# Fitting a nanobody to a Caenorhabditis FBA_2 domain

This site on the FBA_2 domain-containing protein of Caenorhabditis tropicalis mixes exposed aromatic and aliphatic side chains with charged ones. A binder has to cover greasy surface while leaving the nearby charges either water or a partner. Every structure and verdict here is a computer prediction, with no bench measurement behind it.

Target sequence: MEKVTIYASTLDRHEIDYDFIKNFKVLVIEGVTELTIPIIQNLQNQIVHFQLYLNDFLQNPDFIVLIKNWVAKSKPIGSCFTFLCFEDESGLITILNRVRDQIEGAVAGDKCVNIPMSNSTVLKVSYEECTEIKSLIKMTVVPL

Starting nanobody: EVQLVESGGGLVQAGGSLRLSCVASGIPFEYSLLAWYRQPPGNERDWVATILKTRIRYADSVKGRFTVSRDNAKNTLYLQMNSLEPEDTATYYCWDDYSKIWGQGTLVTVSS

Structure prediction before any mutation:
Amino acid sequence: MEKVTIYASTLDRHEIDYDFIKNFKVLVIEGVTELTIPIIQNLQNQIVHFQLYLNDFLQNPDFIVLIKNWVAKSKPIGSCFTFLCFEDESGLITILNRVRDQIEGAVAGDKCVNIPMSNSTVLKVSYEECTEIKSLIKMTVVPL
Amino acid sequence: EVQLVESGGGLVQAGGSLRLSCVASGIPFEYSLLAWYRQPPGNERDWVATILKTRIRYADSVKGRFTVSRDNAKNTLYLQMNSLEPEDTATYYCWDDYSKIWGQGTLVTVSS
Repeated sequence: MEKVTIYASTLDRHEIDYDFIKNFKVLVIEGVTELTIPIIQNLQNQIVHFQLYLNDFLQNPDFIVLIKNWVAKSKPIGSCFTFLCFEDESGLITILNRVRDQIEGAVAGDKCVNIPMSNSTVLKVSYEECTEIKSLIKMTVVPL
Repeated sequence: EVQLVESGGGLVQAGGSLRLSCVASGIPFEYSLLAWYRQPPGNERDWVATILKTRIRYADSVKGRFTVSRDNAKNTLYLQMNSLEPEDTATYYCWDDYSKIWGQGTLVTVSS
């Protein structure tokens, strides 16, 4: 089991070695710079933790595209992306409501939206308030 | 080398105003999530306010009285405190979420 941490402030989208990082099961991305939307969509790692604030991505239609791609690819149980964001609960609910409204078959739950992937698996999009200044949005493939 | 240096604290009468400054070095200031916290005497640090780019959030206890701003050219975070109450007495700290560094703090004492 292999994990790699990369720093966004040391990465330009032109300098990312996608072939190298895709070989790790767990990718942690830290930093402060704006990470471009094409980078996020091209990450193939099973588990990615974005330890930088991705508010603009989470509000962008490309977040919906990412979710649709996971469903289409039948991502395995245990697949997980986490996104830091600077939102209060009403903002987190707004993000999840957009997922519910734009993904066919999505079902609202407690602090989450569940998207059927198969008879036995679901993609869960959820939020969690961590501190006064940080919250998480999480995409996780779980069993029914 | 990351440094955060707070200043502007002092003694003020209830109802008065103070402006705190936090000068930062060694951080990508414009893109950092920056916060003010305060530690009342004998108590734990409490969150006061946070700024990320144009997004600002305040603790309920300071809403309408305190304003956060920043000057990217000077790498300086500000806290304007108005209508001060004795309960605002605390050491005020700035925090940079990227580096996980606290400043050394500046003491604000509000007398009744």

Numbering is sequential along each chain, not by an antibody scheme. Edits are always in the binder, and the starting nanobody is the first lead.

## 1. Y31G, T50V, L52M and D97E

In CDR1, Y31 rests on target V32. In CDR2, T50 meets target F86 and I133, and L52 meets target Y53 and F86. CDR3's D97 hydrogen-bonds to target Y53 and forms a salt bridge with target K134.

The modelled interface deteriorates. V50 and M52 preserve the old contacts, with M52 adding target N55, but G31 loses its hold and E97 drops the salt bridge. Either loss could contribute.

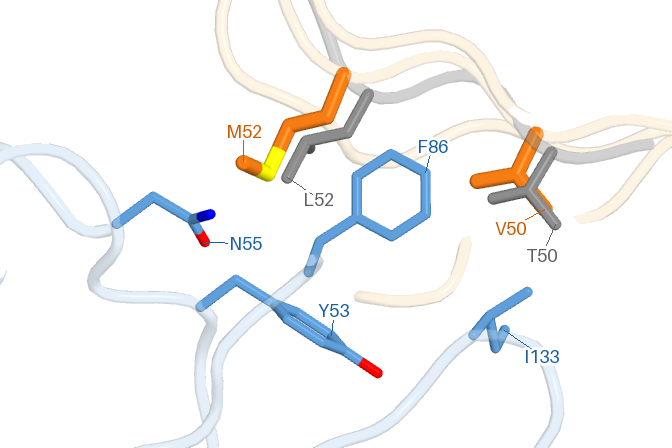
L52M and T50V beside target Y53, N55, F86 and I133, with old side chains gray, new ones orange and target residues blue. Throughout, dashed lines are the polar contacts of just the one model drawn; the text counts only contacts that most of the models share.

## 2. Y31R and L33D

Y31 lies against target V32, while CDR1's L33 nestles among target Y53, F86 and I133.

The calculation strongly disfavors the pair and cannot place the binder reliably. Burying aspartate among hydrophobic groups is a plausible cost, though arginine's share is unknown.

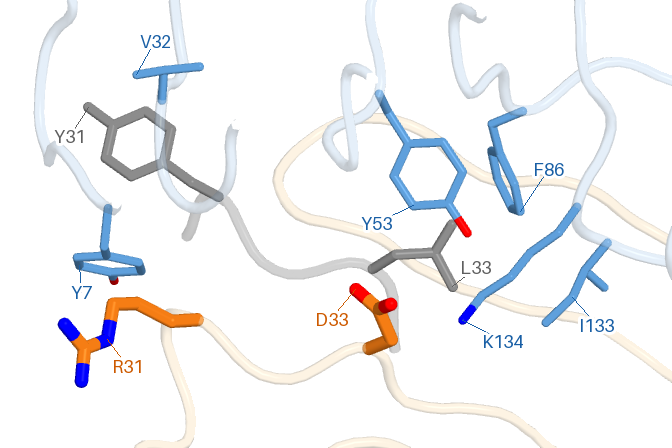
L33D and Y31R near target V32, Y53, F86 and I133.

## 3. L52G

L52 touches the rings of target Y53 and F86.

Glycine is disfavored, and the binding arrangement becomes uncertain. Removing the side chain probably uncovers those rings and may loosen CDR2.

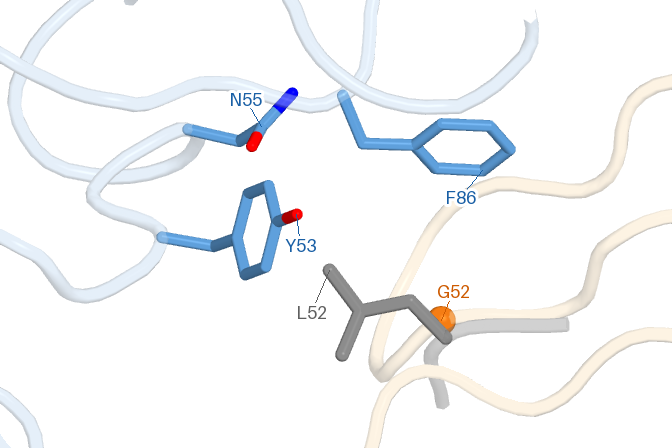
L52G with target Y53, N55 and F86.

## 4. Y31M and W95M

Y31 contacts target V32, and CDR3's W95 only grazes target I133.

The modelled interface is about as good as before, so the current lead stays. Each methionine brushes its predecessor's partner, and D97 trades its salt bridge for contact with target I133. Neither ring seems essential here.

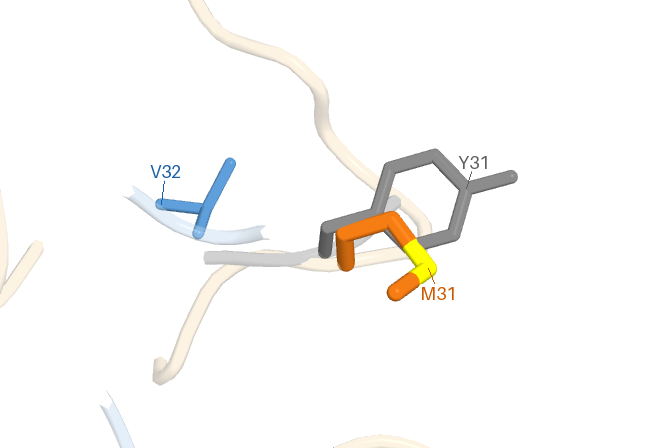
Y31M beside target V32.

## 5. T50Y

The small T50 side chain sits against target F86 and I133.

The modelled interface improves, and T50Y is carried forward. Tyrosine meets the same partners, probably covering them more fully with its broad ring. The binder's framework W47 also gains a hydrogen bond to target E132.

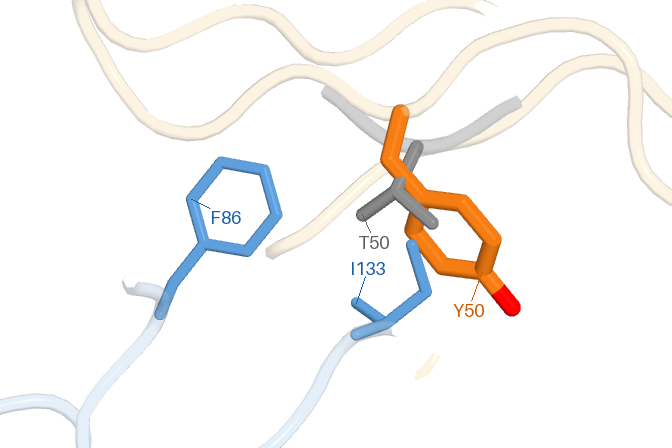
T50Y with target F86 and I133.

## 6. P28D, Y50T, T54D and I56A

CDR1's P28 touches target V32, and Y50 covers target F86 and I133. In CDR2, T54 has no lasting partner and I56 skims target F86.

This set is heavily disfavored. D28 adds a hydrogen bond to target T10, while W47 loses its bond to target E132. Undoing the tyrosine likely accounts for part of the drop, and losing proline's rigidity may add to it.

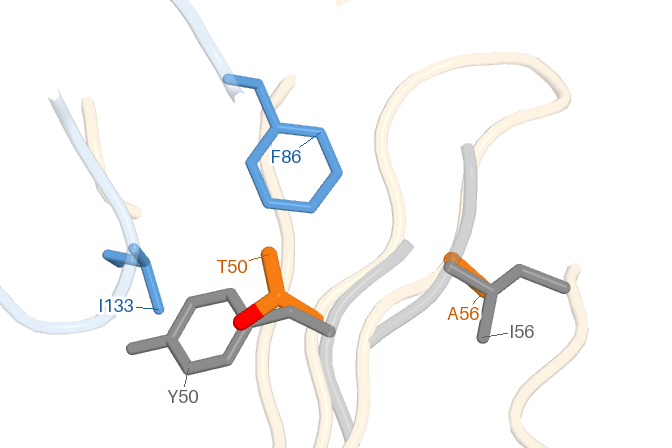
Y50T and I56A beside target F86 and I133.

## 7. Y50E, L52I, R55I and K100W

Y50 and L52 flank target F86. CDR2's R55 touches that ring and target N55, with a salt bridge to target D56 and a hydrogen bond to target Q59. CDR3's K100 sits near the like charge of target K134.

The modelled interface deteriorates sharply, leaving no dependable placement. Glutamate brings charge to a greasy patch and isoleucine cannot make arginine's polar bonds, which may outweigh any relief from removing K100.

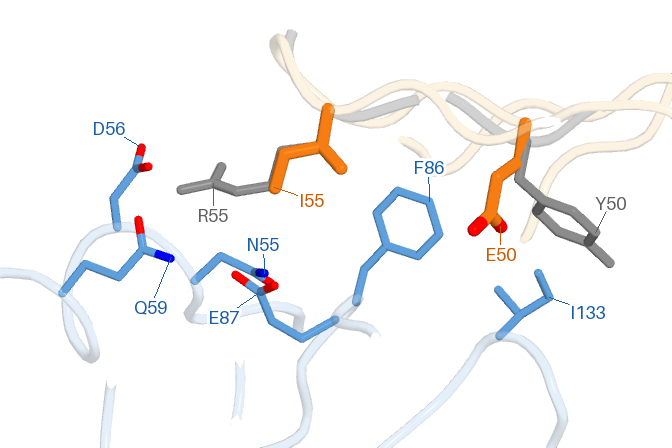
R55I and Y50E, laid onto the earlier design's pose, with target D56, Q59, F86 and I133.

## 8. Y31L

Y31 leans on V32, in a target strand.

The calculation has no clear preference, and the current lead keeps tyrosine. Leucine touches target V32, T33 and E34, so a wider reach need not mean a better design.

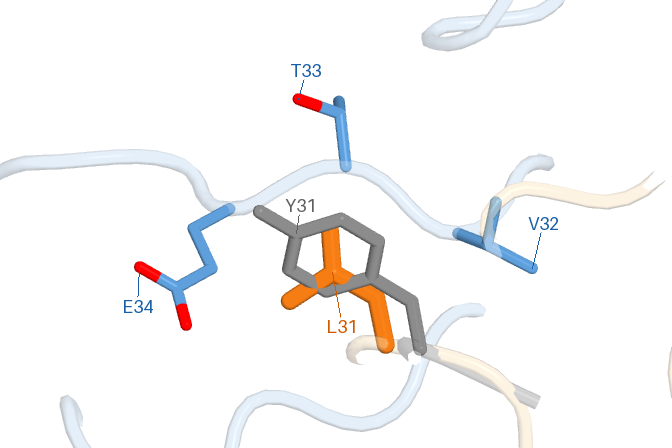
Y31L along target V32, T33 and E34.

## 9. S32A and D97Q

CDR1's S32 has no regular target partner. D97 hydrogen-bonds to target Y53 and pairs with target K134.

The calculation favors this pair, and both edits join the current lead. A32 grazes target V32, while Q97 rests against target Y53 without either polar bond. W95 settles onto target I133, though W47 loses its hydrogen bond. Neutral glutamine may be cheaper to bury than aspartate, but alanine could also deserve credit.

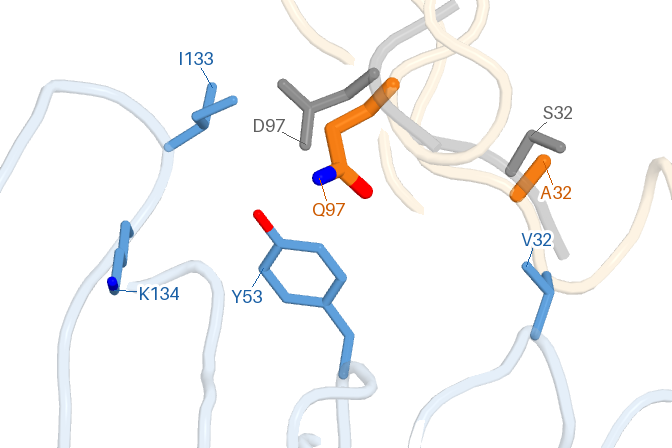
D97Q and S32A with target V32, Y53, I133 and K134.

## 10. L33Q

L33 occupies the space between target Y53, F86 and I133.

With glutamine, the modelled interface deteriorates greatly and no convincing arrangement emerges. These nonpolar surroundings probably cannot satisfy an amide, even though it carries no charge.

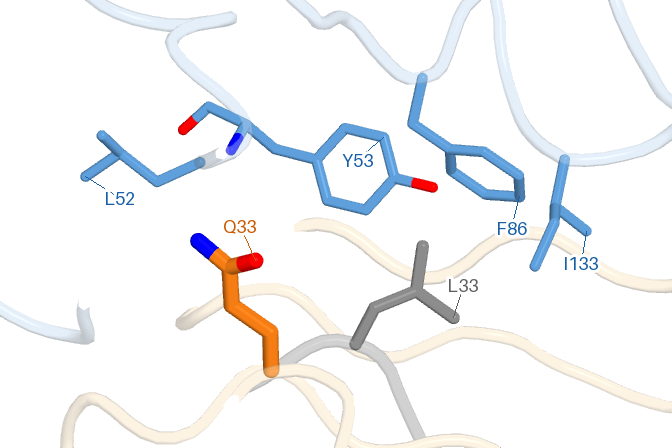
L33Q near target Y53, F86 and I133.

## 11. L33Y

The same leucine, bordered by target Y53, F86 and I133, now becomes aromatic.

Tyrosine is strongly disfavored, again with an unresolved placement. Its ring may be too bulky or its hydroxyl unsatisfied. Taken with glutamine, this suggests a snug, nonpolar space.

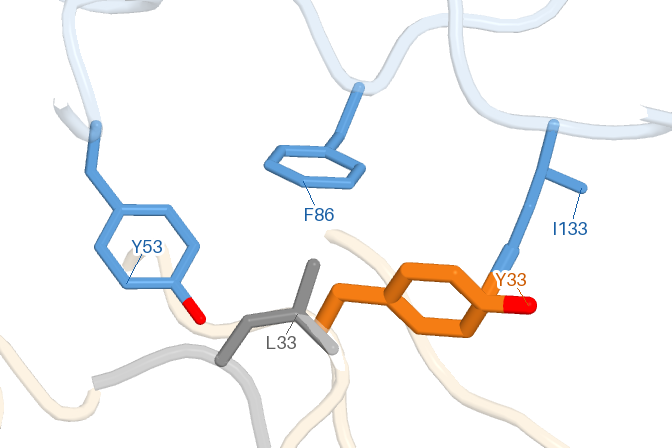
L33Y with target Y53, F86 and I133.

## 12. Y50S

In the current lead, Y50 spans target F86, E132 and I133.

A steep deterioration of the modelled interface follows. Serine reaches only target F86, and contacts gained by W47, K53 and R55 do not compensate. As with threonine, a short side chain probably leaves the patch underfilled.

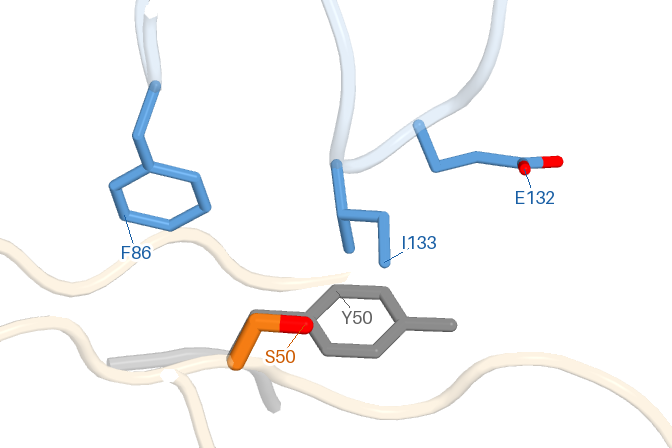
Y50S beside target F86, E132 and I133.

## 13. I27L, Y31L, I51L and T54D

CDR1's I27 and CDR2's T54 make no sustained target contact. Y31 touches target V32 and E34, and CDR2's I51 brushes target F86.

The modelled interface improves, and the current lead takes all four edits. L27 grazes target L11, L31 lies along target T33 and E34, and R55 regains its hydrogen bond to target Q59. L51 and D54 have no stable target partners. Y31L alone was neutral in an earlier lead, and these contacts do not clearly explain the gain.

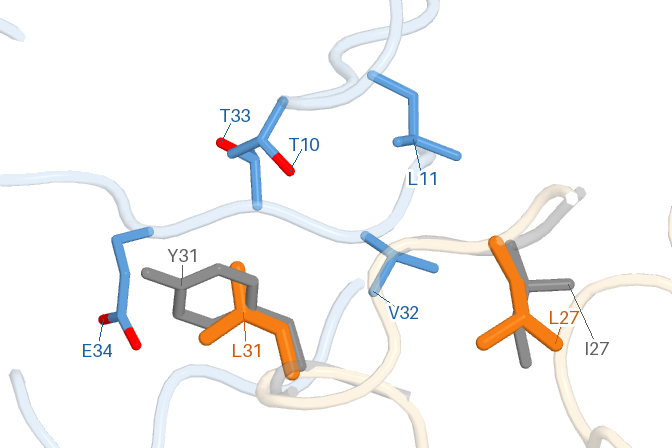
Y31L and I27L near target L11, V32, T33 and E34.

## 14. L31Y, Y50I, R55M and Q97M

L31 contacts target T33 and E34, and Y50 covers target F86, E132 and I133. R55 touches target N55 and F86, bonding to target Q59 and now E87. Q97 lightly meets target Y53, I133 and K134.

The calculation strongly disfavors the combination and finds no trustworthy fit. Losing tyrosine's ring and arginine's polar bonds could both matter, but their effects cannot be separated.

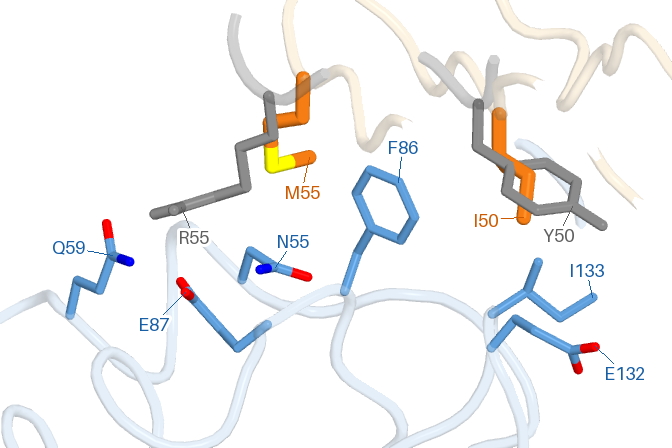
R55M and Y50I with target Q59, F86, E87 and I133.

## 15. W95L and Q97V

W95 now rests on target I133, while Q97 skims target Y53, I133 and K134.

Here the modelled interface deteriorates severely. L95 loses its target contact and V97 only grazes target I133. P28 and L31 lose contacts too, suggesting that smaller CDR3 side chains shift the binder's seating. W95M was tolerated in a pair earlier, so tryptophan's loss alone may not explain this.

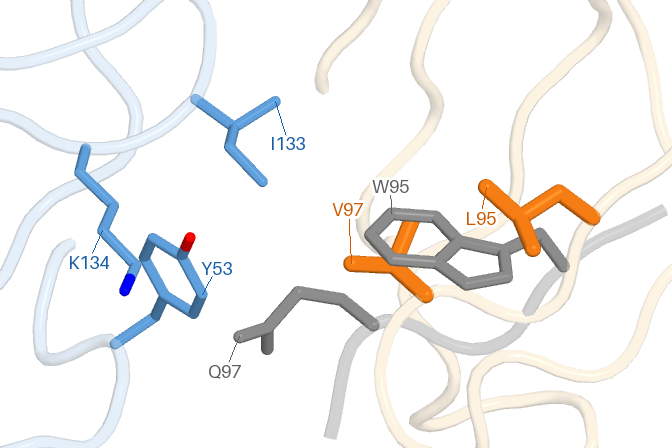
Q97V and W95L beside target Y53, I133 and K134.

## 16. R57Q

CDR2's R57 lies against target F86 and E132 and hydrogen-bonds to the latter's backbone.

This edit is disfavored by the calculation. Glutamine keeps only the contact with target F86. It is probably too short for the backbone bond, and it lacks a positive charge to complement this acidic rim.

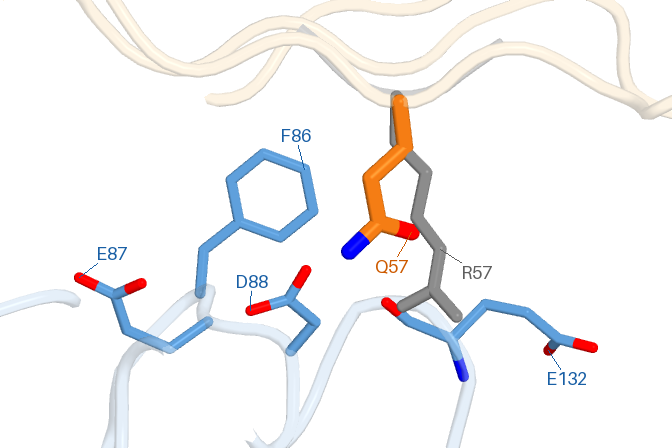
R57Q with target F86, E87, D88 and E132.

## 17. L27F

L27 makes glancing contact with target L11.

The modelled interface deteriorates. F27 fails to hold that contact, while in CDR3, W95 parts from target I133 and Y98 from target G31. The larger ring may reshape CDR1 and disturb the neighboring loop.

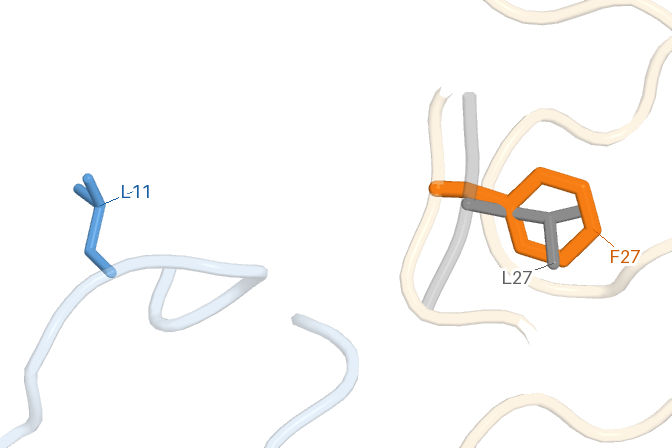
L27F near target L11.

## 18. Y50K

Y50 lies across target F86, E132 and I133.

Lysine is heavily disfavored, and the model cannot settle on a placement. Despite the nearby glutamate, a flexible, charged chain seems a poor substitute for a flat ring over hydrophobic surface.

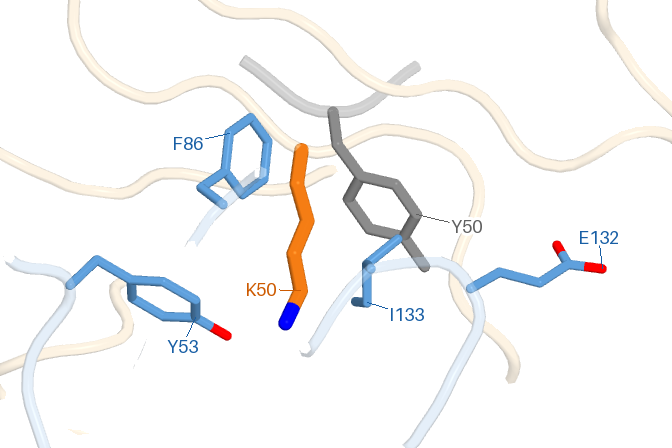
Y50K with target Y53, F86, E132 and I133.

## What this target wants

The best design comes from trial 13 and carries I27L, Y31L, S32A, T50Y, I51L, T54D and D97Q. The calculation favors it far above the start and is confident in its interface.

Final nanobody: EVQLVESGGGLVQAGGSLRLSCVASGLPFELALLAWYRQPPGNERDWVAYLLKDRIRYADSVKGRFTVSRDNAKNTLYLQMNSLEPEDTATYYCWDQYSKIWGQGTLVTVSS

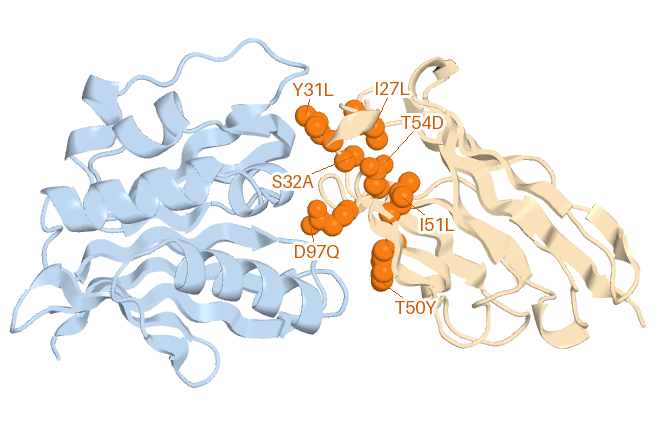
The final complex, with the target pale blue, the binder pale orange and side chains that differ from the start as orange spheres.

The predictions favor close hydrophobic coverage of target Y53, F86 and I133. On the binder, that means leucine at 33, tyrosine at 50 and a substantial nonpolar side chain such as leucine at 52, with W95 also meeting target I133.

Around that core, the modelled design places positive side chains against acidic ones. Binder R57 reaches target E132, R55 pairs with target E87, and K53 with target E34 and D56, although only R57 was tested alone. Binder P28 and Y98 cover target V32. Position 31 accepts tyrosine or leucine, and 97 can do without its salt bridge, at least as glutamine alongside A32.

The predictions argue against polar or bulky replacements at binder position 33, small or charged ones at 50, glycine at 52, glutamine at 57, phenylalanine at 27, and shrinking 95 and 97 together.